Client: The target is a bacterial single-stranded DNA-binding protein: MSRIIIRKAIAQQRSVKGKNGTTYNFNEQNAALEKDGEDFPHPFRVRLADGQAPYPAGDYAVAPASFEIGQFGDLVIGRRLQLVPIMPAANPAAPK

The starting design is an 85-residue minibinder: GEDELYQSEAPVSPSATPLEAIDIDGRDFLLFEDELAGRFYLARVDKNGKFIPIIARKIQLAKSHEQAKRRAIELFRKHGAALLN

Predicted complex (target, then binder):
């Protein structure tokens, strides 16, 4: 089962410089994709809209509403990425 | 075709994050990467600072940042003038 992992509820501002001293500012949050059968999650970033709070730490699924049919007839992640929390087990990992 | 290029009414997906600003013939464009979907997206910046996505399959399916950038410049120079008028 693939899932999205958020470890820190922190947005990081990133700036990209354009022409004539123009600066484009974005808020991003680090995440990781964990796939079944892989030893390590794949890191990626999610762009947050203006005023959007960062996602809390936890595991997430991509909600079906996130998907749209692209203009070439393919299934793509559309204008709205929706991450839905996966409820953690009531009794976390046994003591070691 | 794969050389088709047109503007989108929808904003750039939030799963895509910016890589760099590209100067194409004196205009700023933003190249984004959707690492979750494994795709690249281009957007132009309008006069109000708004990002207008440019839809092009050939850019989206590029295999690297460098290839996506090269394709964005080539396609926009070839077909893009109509989108600005």
């Amino acid at each position: 089962m693939s899932r999205i992992i958020i470890r820190k509820a922190i947005a990081q501002q990133r700036s990209v410089k354009g022409k004539n001293g123009t600066t484009y500012n974005f808020n991003e949050q680090n995440a990781a994709l964990e796939k079944d059968g892989e030893d390590f999650p794949h890191p990626f970033r999610v762009r947050l809209a203006d005023g959007q709070a960062p996602y809390p730490a936890g595991d997430y699924a991509v909600a079906p509403a996130s998907f749209e049919i692209g203009q070439f007839g393919d299934l793509v992640i559309g204008r709205r990425l929706q991450l839905v929390p996966i409820m953690p087990a009531a009794n976390p990992a046994a003591p070691k | 075709g794969e050389d088709e290029l047109y503007q989108s009414e929808a904003p750039v997906s939030p799963s895509a994050t910016p890589l760099e600003a590209i100067d194409i013939d004196g205009r700023d464009f933003l190249l984004f990467e959707d690492e979750l979907a494994g795709r690249f997206y281009l957007a132009r910046v309008d006069k109000n600072g708004k990002f207008i996505p440019i839809i092009a399959r050939k850019i989206q399916l590029a295999k690297s940042h460098e290839q996506a950038k090269r394709r964005a410049i080539e396609l926009f120079r070839k077909h893009g003038a109509a989108l600005l008028n």

Where do they meet?

Consultant: Mostly along the target's strands and nearby loops, which present the aromatics Tyr24, Phe26, Phe44 and Phe72 and the basic Arg14, Arg45, Arg47 and Arg79. All structures and binding outcomes here are computed, not measured.

Client: With the start as the baseline, is A16E/F51I an improvement or a regression?

Consultant: A predicted regression. Binder Phe51 rests against target Tyr24 and Phe26, while the backbone of binder Ala16 hydrogen-bonds to target Arg47. The variant has no reliable placement, so neither edit can be singled out.

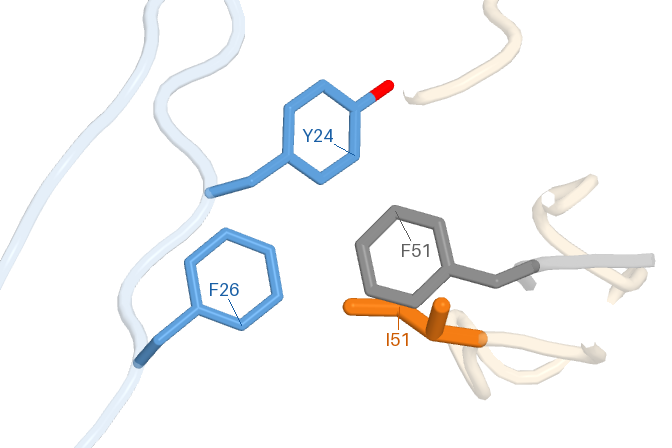
F51I beside target Tyr24 and Phe26, with the old side chain gray, the new one orange and target residues blue. Here and below, any dashes link polar atoms that lie close in one sampled model; the description keeps to bonds found in a majority of the models.

Client: Does R39E/R57K undermine the baseline?

Consultant: Yes, predicted binding weakens. Binder Arg39 forms a salt bridge with target Asp74, which glutamate loses. Binder Lys57 keeps the contact with target Phe72 and pairs with that aspartate itself, apparently without compensating.

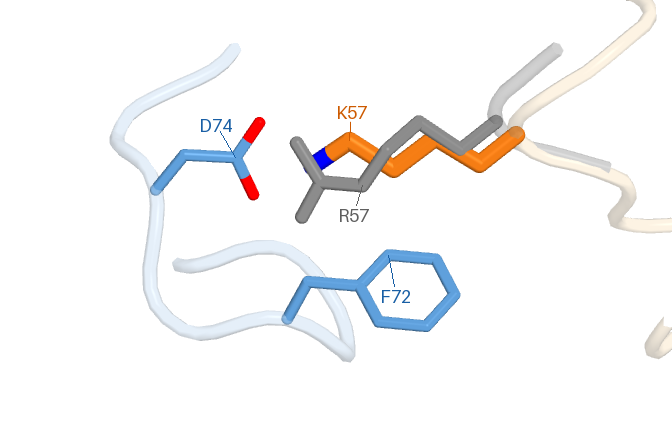
R57K with target Phe72 and Asp74.

Client: Should P14E/T17D bind worse?

Consultant: Yes, it is expected to. Binder Pro14 nestles against target Arg79, Arg80 and Leu81, and binder Thr17 against target Glu28 and Arg45. The new arrangement is uncertain, but losing proline may loosen the loop, and aspartate may repel the target's glutamate.

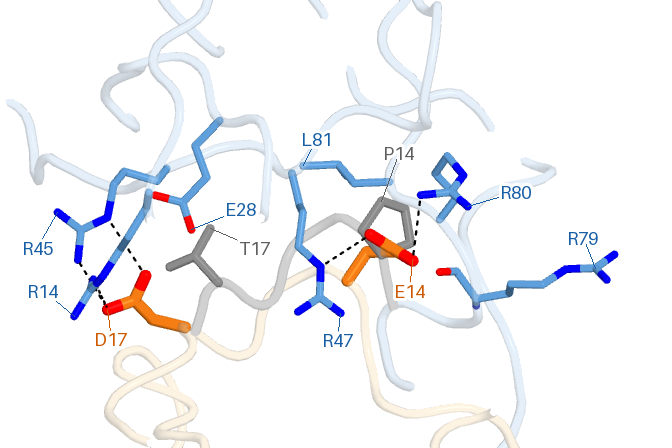
P14E/T17D among target Glu28, Arg45, Arg47, Arg79, Arg80 and Leu81.

Client: Is E20Y/G26Y a step forward or back?

Consultant: A long step back in the predictions. Binder Glu20 and Gly26 only graze target Val16 and Lys19, respectively. The variant cannot be placed confidently; the rings may crowd this edge, or the loop may need glycine's flexibility.

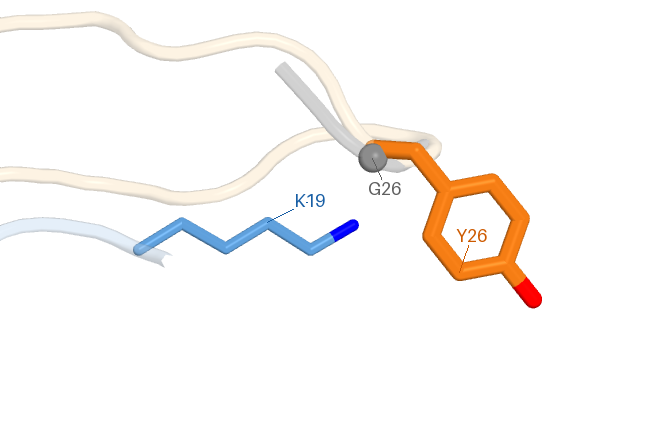
G26Y near target Lys19, with the variant laid onto the baseline's pose.

Client: Does V45A/R57L compromise the interface?

Consultant: Yes, modelled binding falls. Binder Val45 touches target Tyr24 and binder Arg57 touches target Phe72, but neither replacement keeps a steady contact. Binder Asp28 and Ile55 also lose packing on those rings, although binder Arg39 gains some on target Phe72. The shorter side chains probably leave the aromatics less covered.

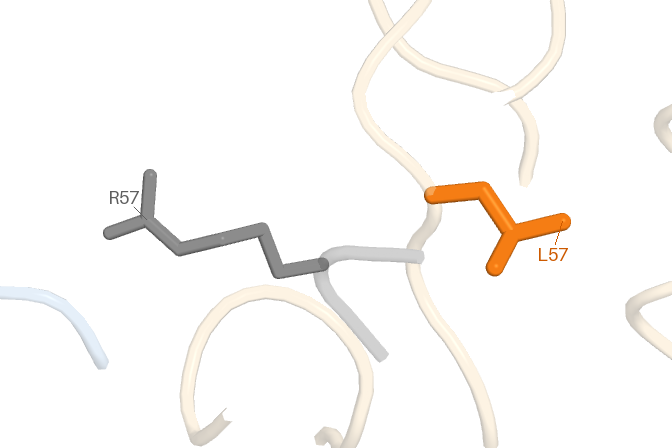
R57L, with the old binder laid onto the new pose and no target residue close enough to draw.

Client: Would you expect weaker binding from E35D/R57D?

Consultant: Yes, that is the prediction. Binder Glu35 only skims target Pro43 and Phe44, while binder Arg57 lies on target Phe72. Aspartate seems a poor partner for that ring, though no dependable structure emerges to confirm it.

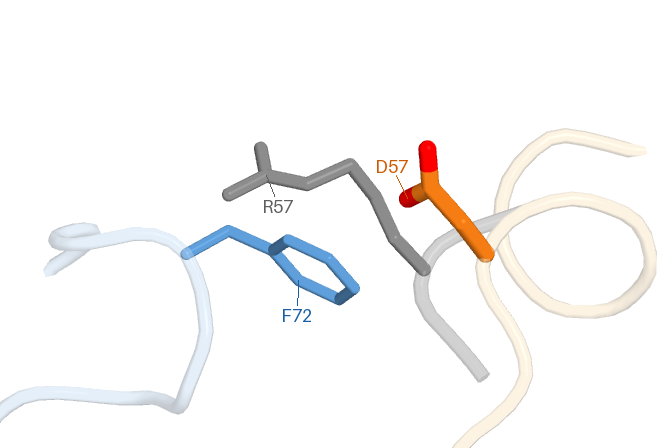
R57D beside target Phe72.

Client: Is E20W/G26Y a gain or a loss?

Consultant: A large predicted loss. Aromatics again replace light contacts with target Val16 and Lys19, leaving the pose unresolved. Both such trials share G26Y, which makes it a suspect, but both also remove binder Glu20.

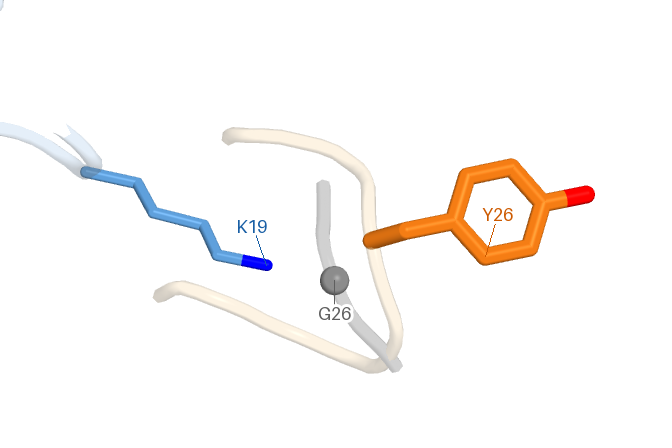
G26Y and target Lys19, with this variant superimposed on the baseline's pose.

Client: Does T17S alone undercut the baseline?

Consultant: No, it keeps pace in the predictions. Binder Thr17 packs against target Glu28 and Arg45, hydrogen-bonding to the latter; serine hydrogen-bonds to both and to target Arg14. Added polar contacts may offset lost packing. The baseline stays unchanged.

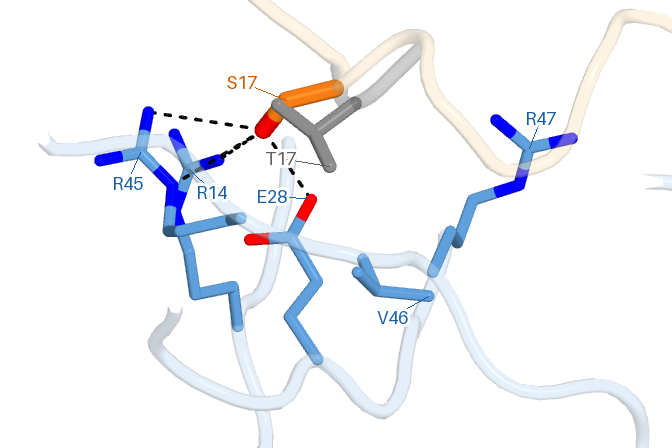
T17S with target Arg14, Glu28 and Arg45.

Client: Should E35W/F51V bind less well?

Consultant: No, predicted binding is about the same. Binder Trp35 settles against target His42 and Phe44, and binder Ser13 gains target Ile77, but binder Val51 loses phenylalanine's contacts with target Tyr24 and Phe26. These changes may cancel, and neither edit is kept.

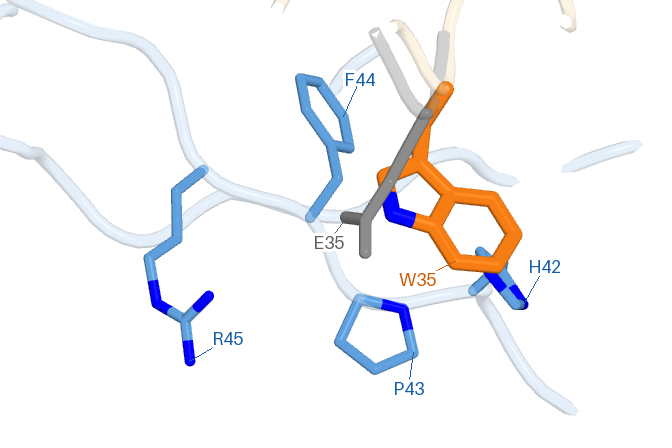
E35W beside target His42, Pro43, Phe44 and Arg45.

Client: Is T17Q/R57S an improvement or a regression?

Consultant: A computed regression, with no trustworthy pose. Glutamine may be too long for binder Thr17's place against target Glu28 and Arg45, and serine too short to replace binder Arg57 on target Phe72.

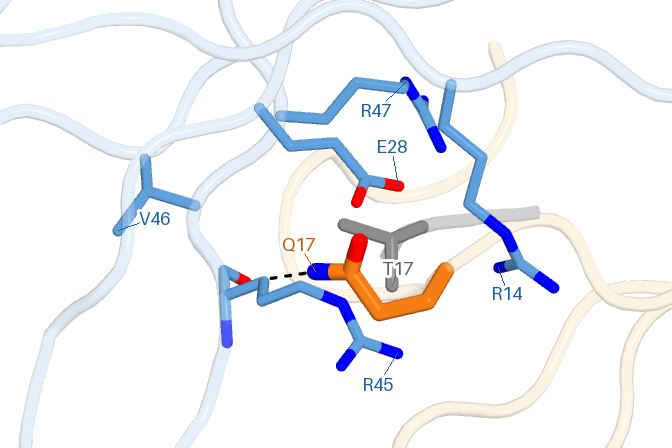
T17Q among target Arg14, Glu28 and Arg45.

Client: Does S15T/T17S undermine what already works?

Consultant: No, it is predicted to build on it, and becomes the baseline. Binder Ser15 hardly reaches the target, whereas threonine packs against target Phe44 and Leu81. Binder Ser17 again bonds to target Arg14, Glu28 and Arg45. Since T17S alone is neutral, the added methyl of binder Thr15 probably supplies the gain, perhaps helped by the serine.

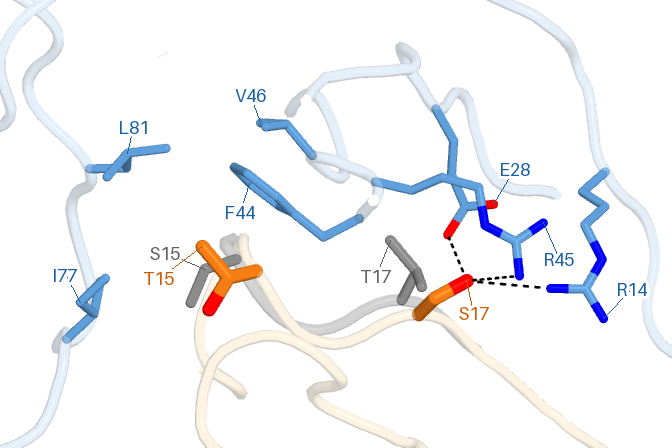
S15T/T17S with target Arg14, Glu28, Phe44, Arg45 and Leu81.

Client: Should S17P/V45Q bind worse than this new baseline?

Consultant: Yes, far worse by prediction, and its placement is unclear. Proline lacks the hydrogen-bond donors of binder Ser17 and may distort the strand. Glutamine puts a polar group where binder Val45 meets target Tyr24. Either could be costly.

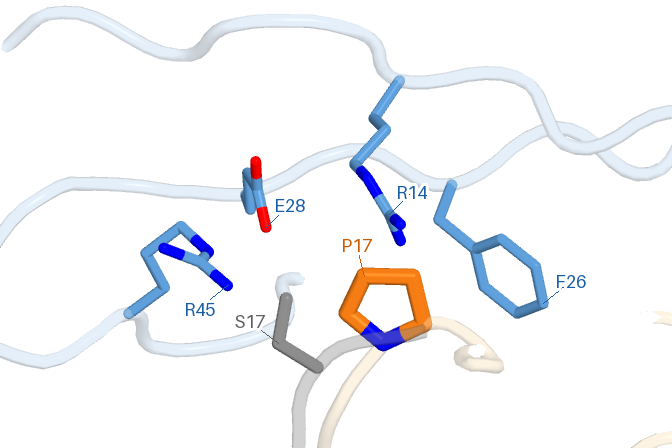
S17P near target Arg14, Phe26, Glu28 and Arg45.

Client: Does A10N/E33R move binding forward or back?

Consultant: Forward, as modelled, and both edits join the baseline. Binder Ala10 has no stable contact at this stage, while asparagine lies against target Arg79 and hydrogen-bonds to it, a natural pairing for an amide. Binder position 33 holds no steady contact before or after, yet binder Pro18 gains packing on target Arg47, and binder Glu35 on target Phe44. The credit cannot be divided.

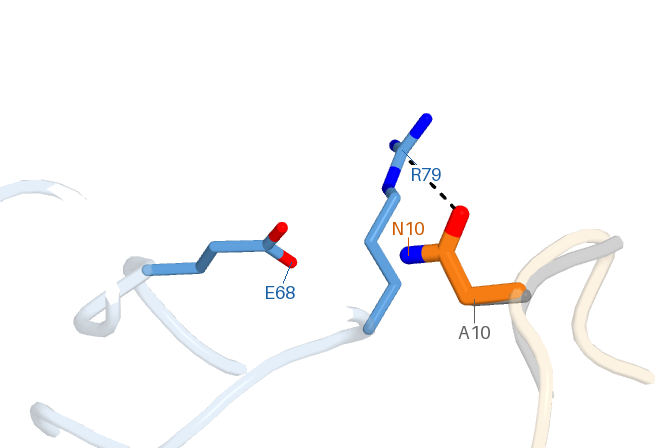
A10N with target Glu68 and Arg79.

Client: Does A56S erode any of that?

Consultant: No, predicted binding improves, and the edit is carried forward. Binder residue 56 only brushes target Phe72 as either alanine or serine, and binder Pro18 loses its packing on target Arg47. The contacts do not explain this gain.

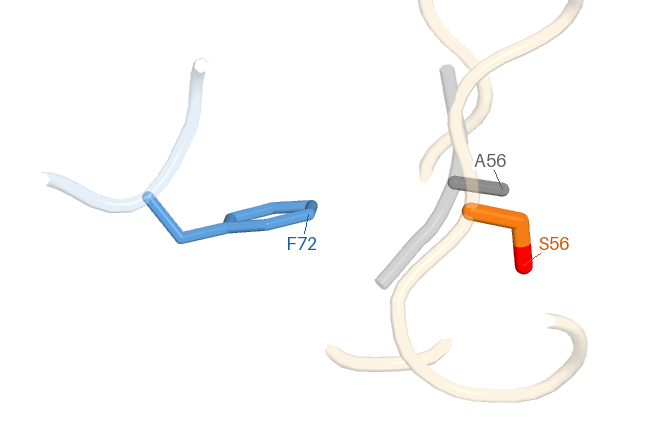
A56S beside target Phe72.

Client: Is A21W/F51E likely to bind more weakly?

Consultant: Yes, according to the predictions. Unlike alanine, binder Trp21 spreads across target Val16 to Gly18 and Thr22 to Tyr24. Binder Glu51 bonds to target Tyr24 and Arg47 but gives up target Phe26. Meanwhile binder Ser17 and Pro18 lose their hydrogen bonds to target Arg14. The new contacts seem to displace more valuable ones.

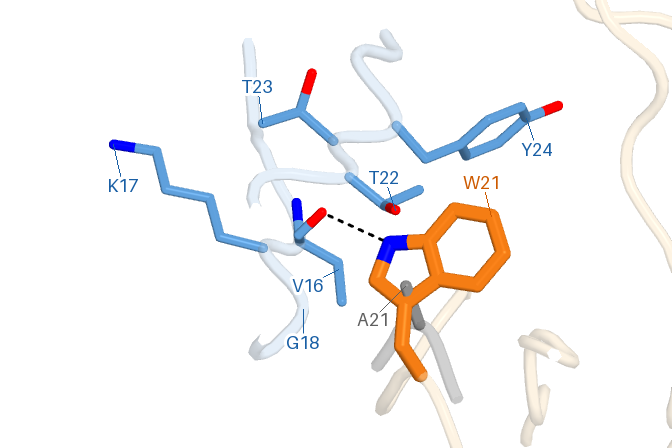
A21W along target Val16, Lys17, Gly18, Thr22, Thr23 and Tyr24.

Client: Is F32I/E35D an improvement or a regression?

Consultant: A large predicted regression. Binder Phe32 lies against target Phe26 and Arg47, and isoleucine holds neither. Binder Leu30 and Phe51 also come off target Phe26, and binder Pro14 off target Arg80. Binder Asp35 still touches target Phe44, so the missing ring is the likelier cause, though it is not tested alone.

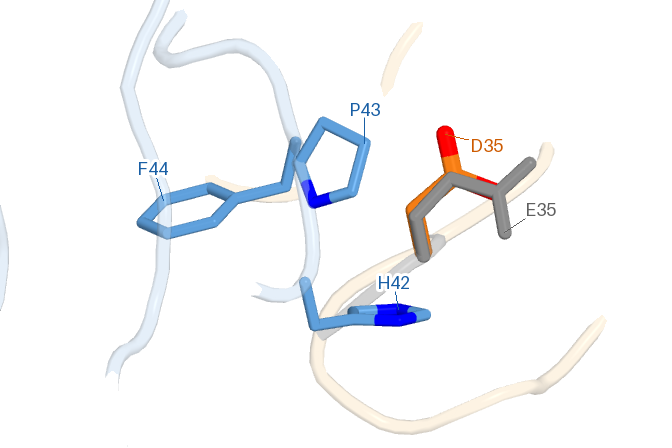
E35D with target His42, Pro43 and Phe44.

Client: Which design comes out best overall?

Consultant: The one carrying A10N/S15T/T17S/E33R/A56S, with a confidently modelled interface and far better predicted binding than the start: GEDELYQSENPVSPTASPLEAIDIDGRDFLLFRDELAGRFYLARVDKNGKFIPIISRKIQLAKSHEQAKRRAIELFRKHGAALLN

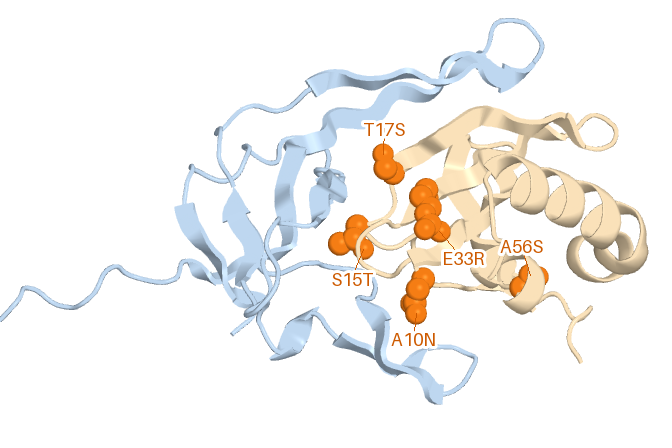
The final complex, with the target pale blue, the binder pale orange and side chains that differ from the start as orange spheres.

Client: So what does this target want from a binder?

Consultant: The predictions favor nonpolar cover for its aromatics: binder Leu30, Phe32, Val45 and Phe51 over target Tyr24 and Phe26, and binder Ile55 with the long Arg57 side chain on target Phe72. They also favor compact polar partners for its charges, with binder Asn10 at target Arg79 and serine or threonine at binder position 17. Between those positions, binder Pro14 and Thr15 pack against target Leu81 while the loop's backbone holds target Arg47. The best design also retains binder Asp28 against target Lys19 and Tyr24, and binder Arg39 opposite target Asp74.

The warnings come from paired edits, so they are less specific. On the binder, the predictions disfavor aromatics at 20 and 26 together, proline at 17, an acid at 39, shorter side chains at 57 and loss of the ring at 32. Extra contacts appear to be a poor trade when they disturb those around target Arg14 and Phe26.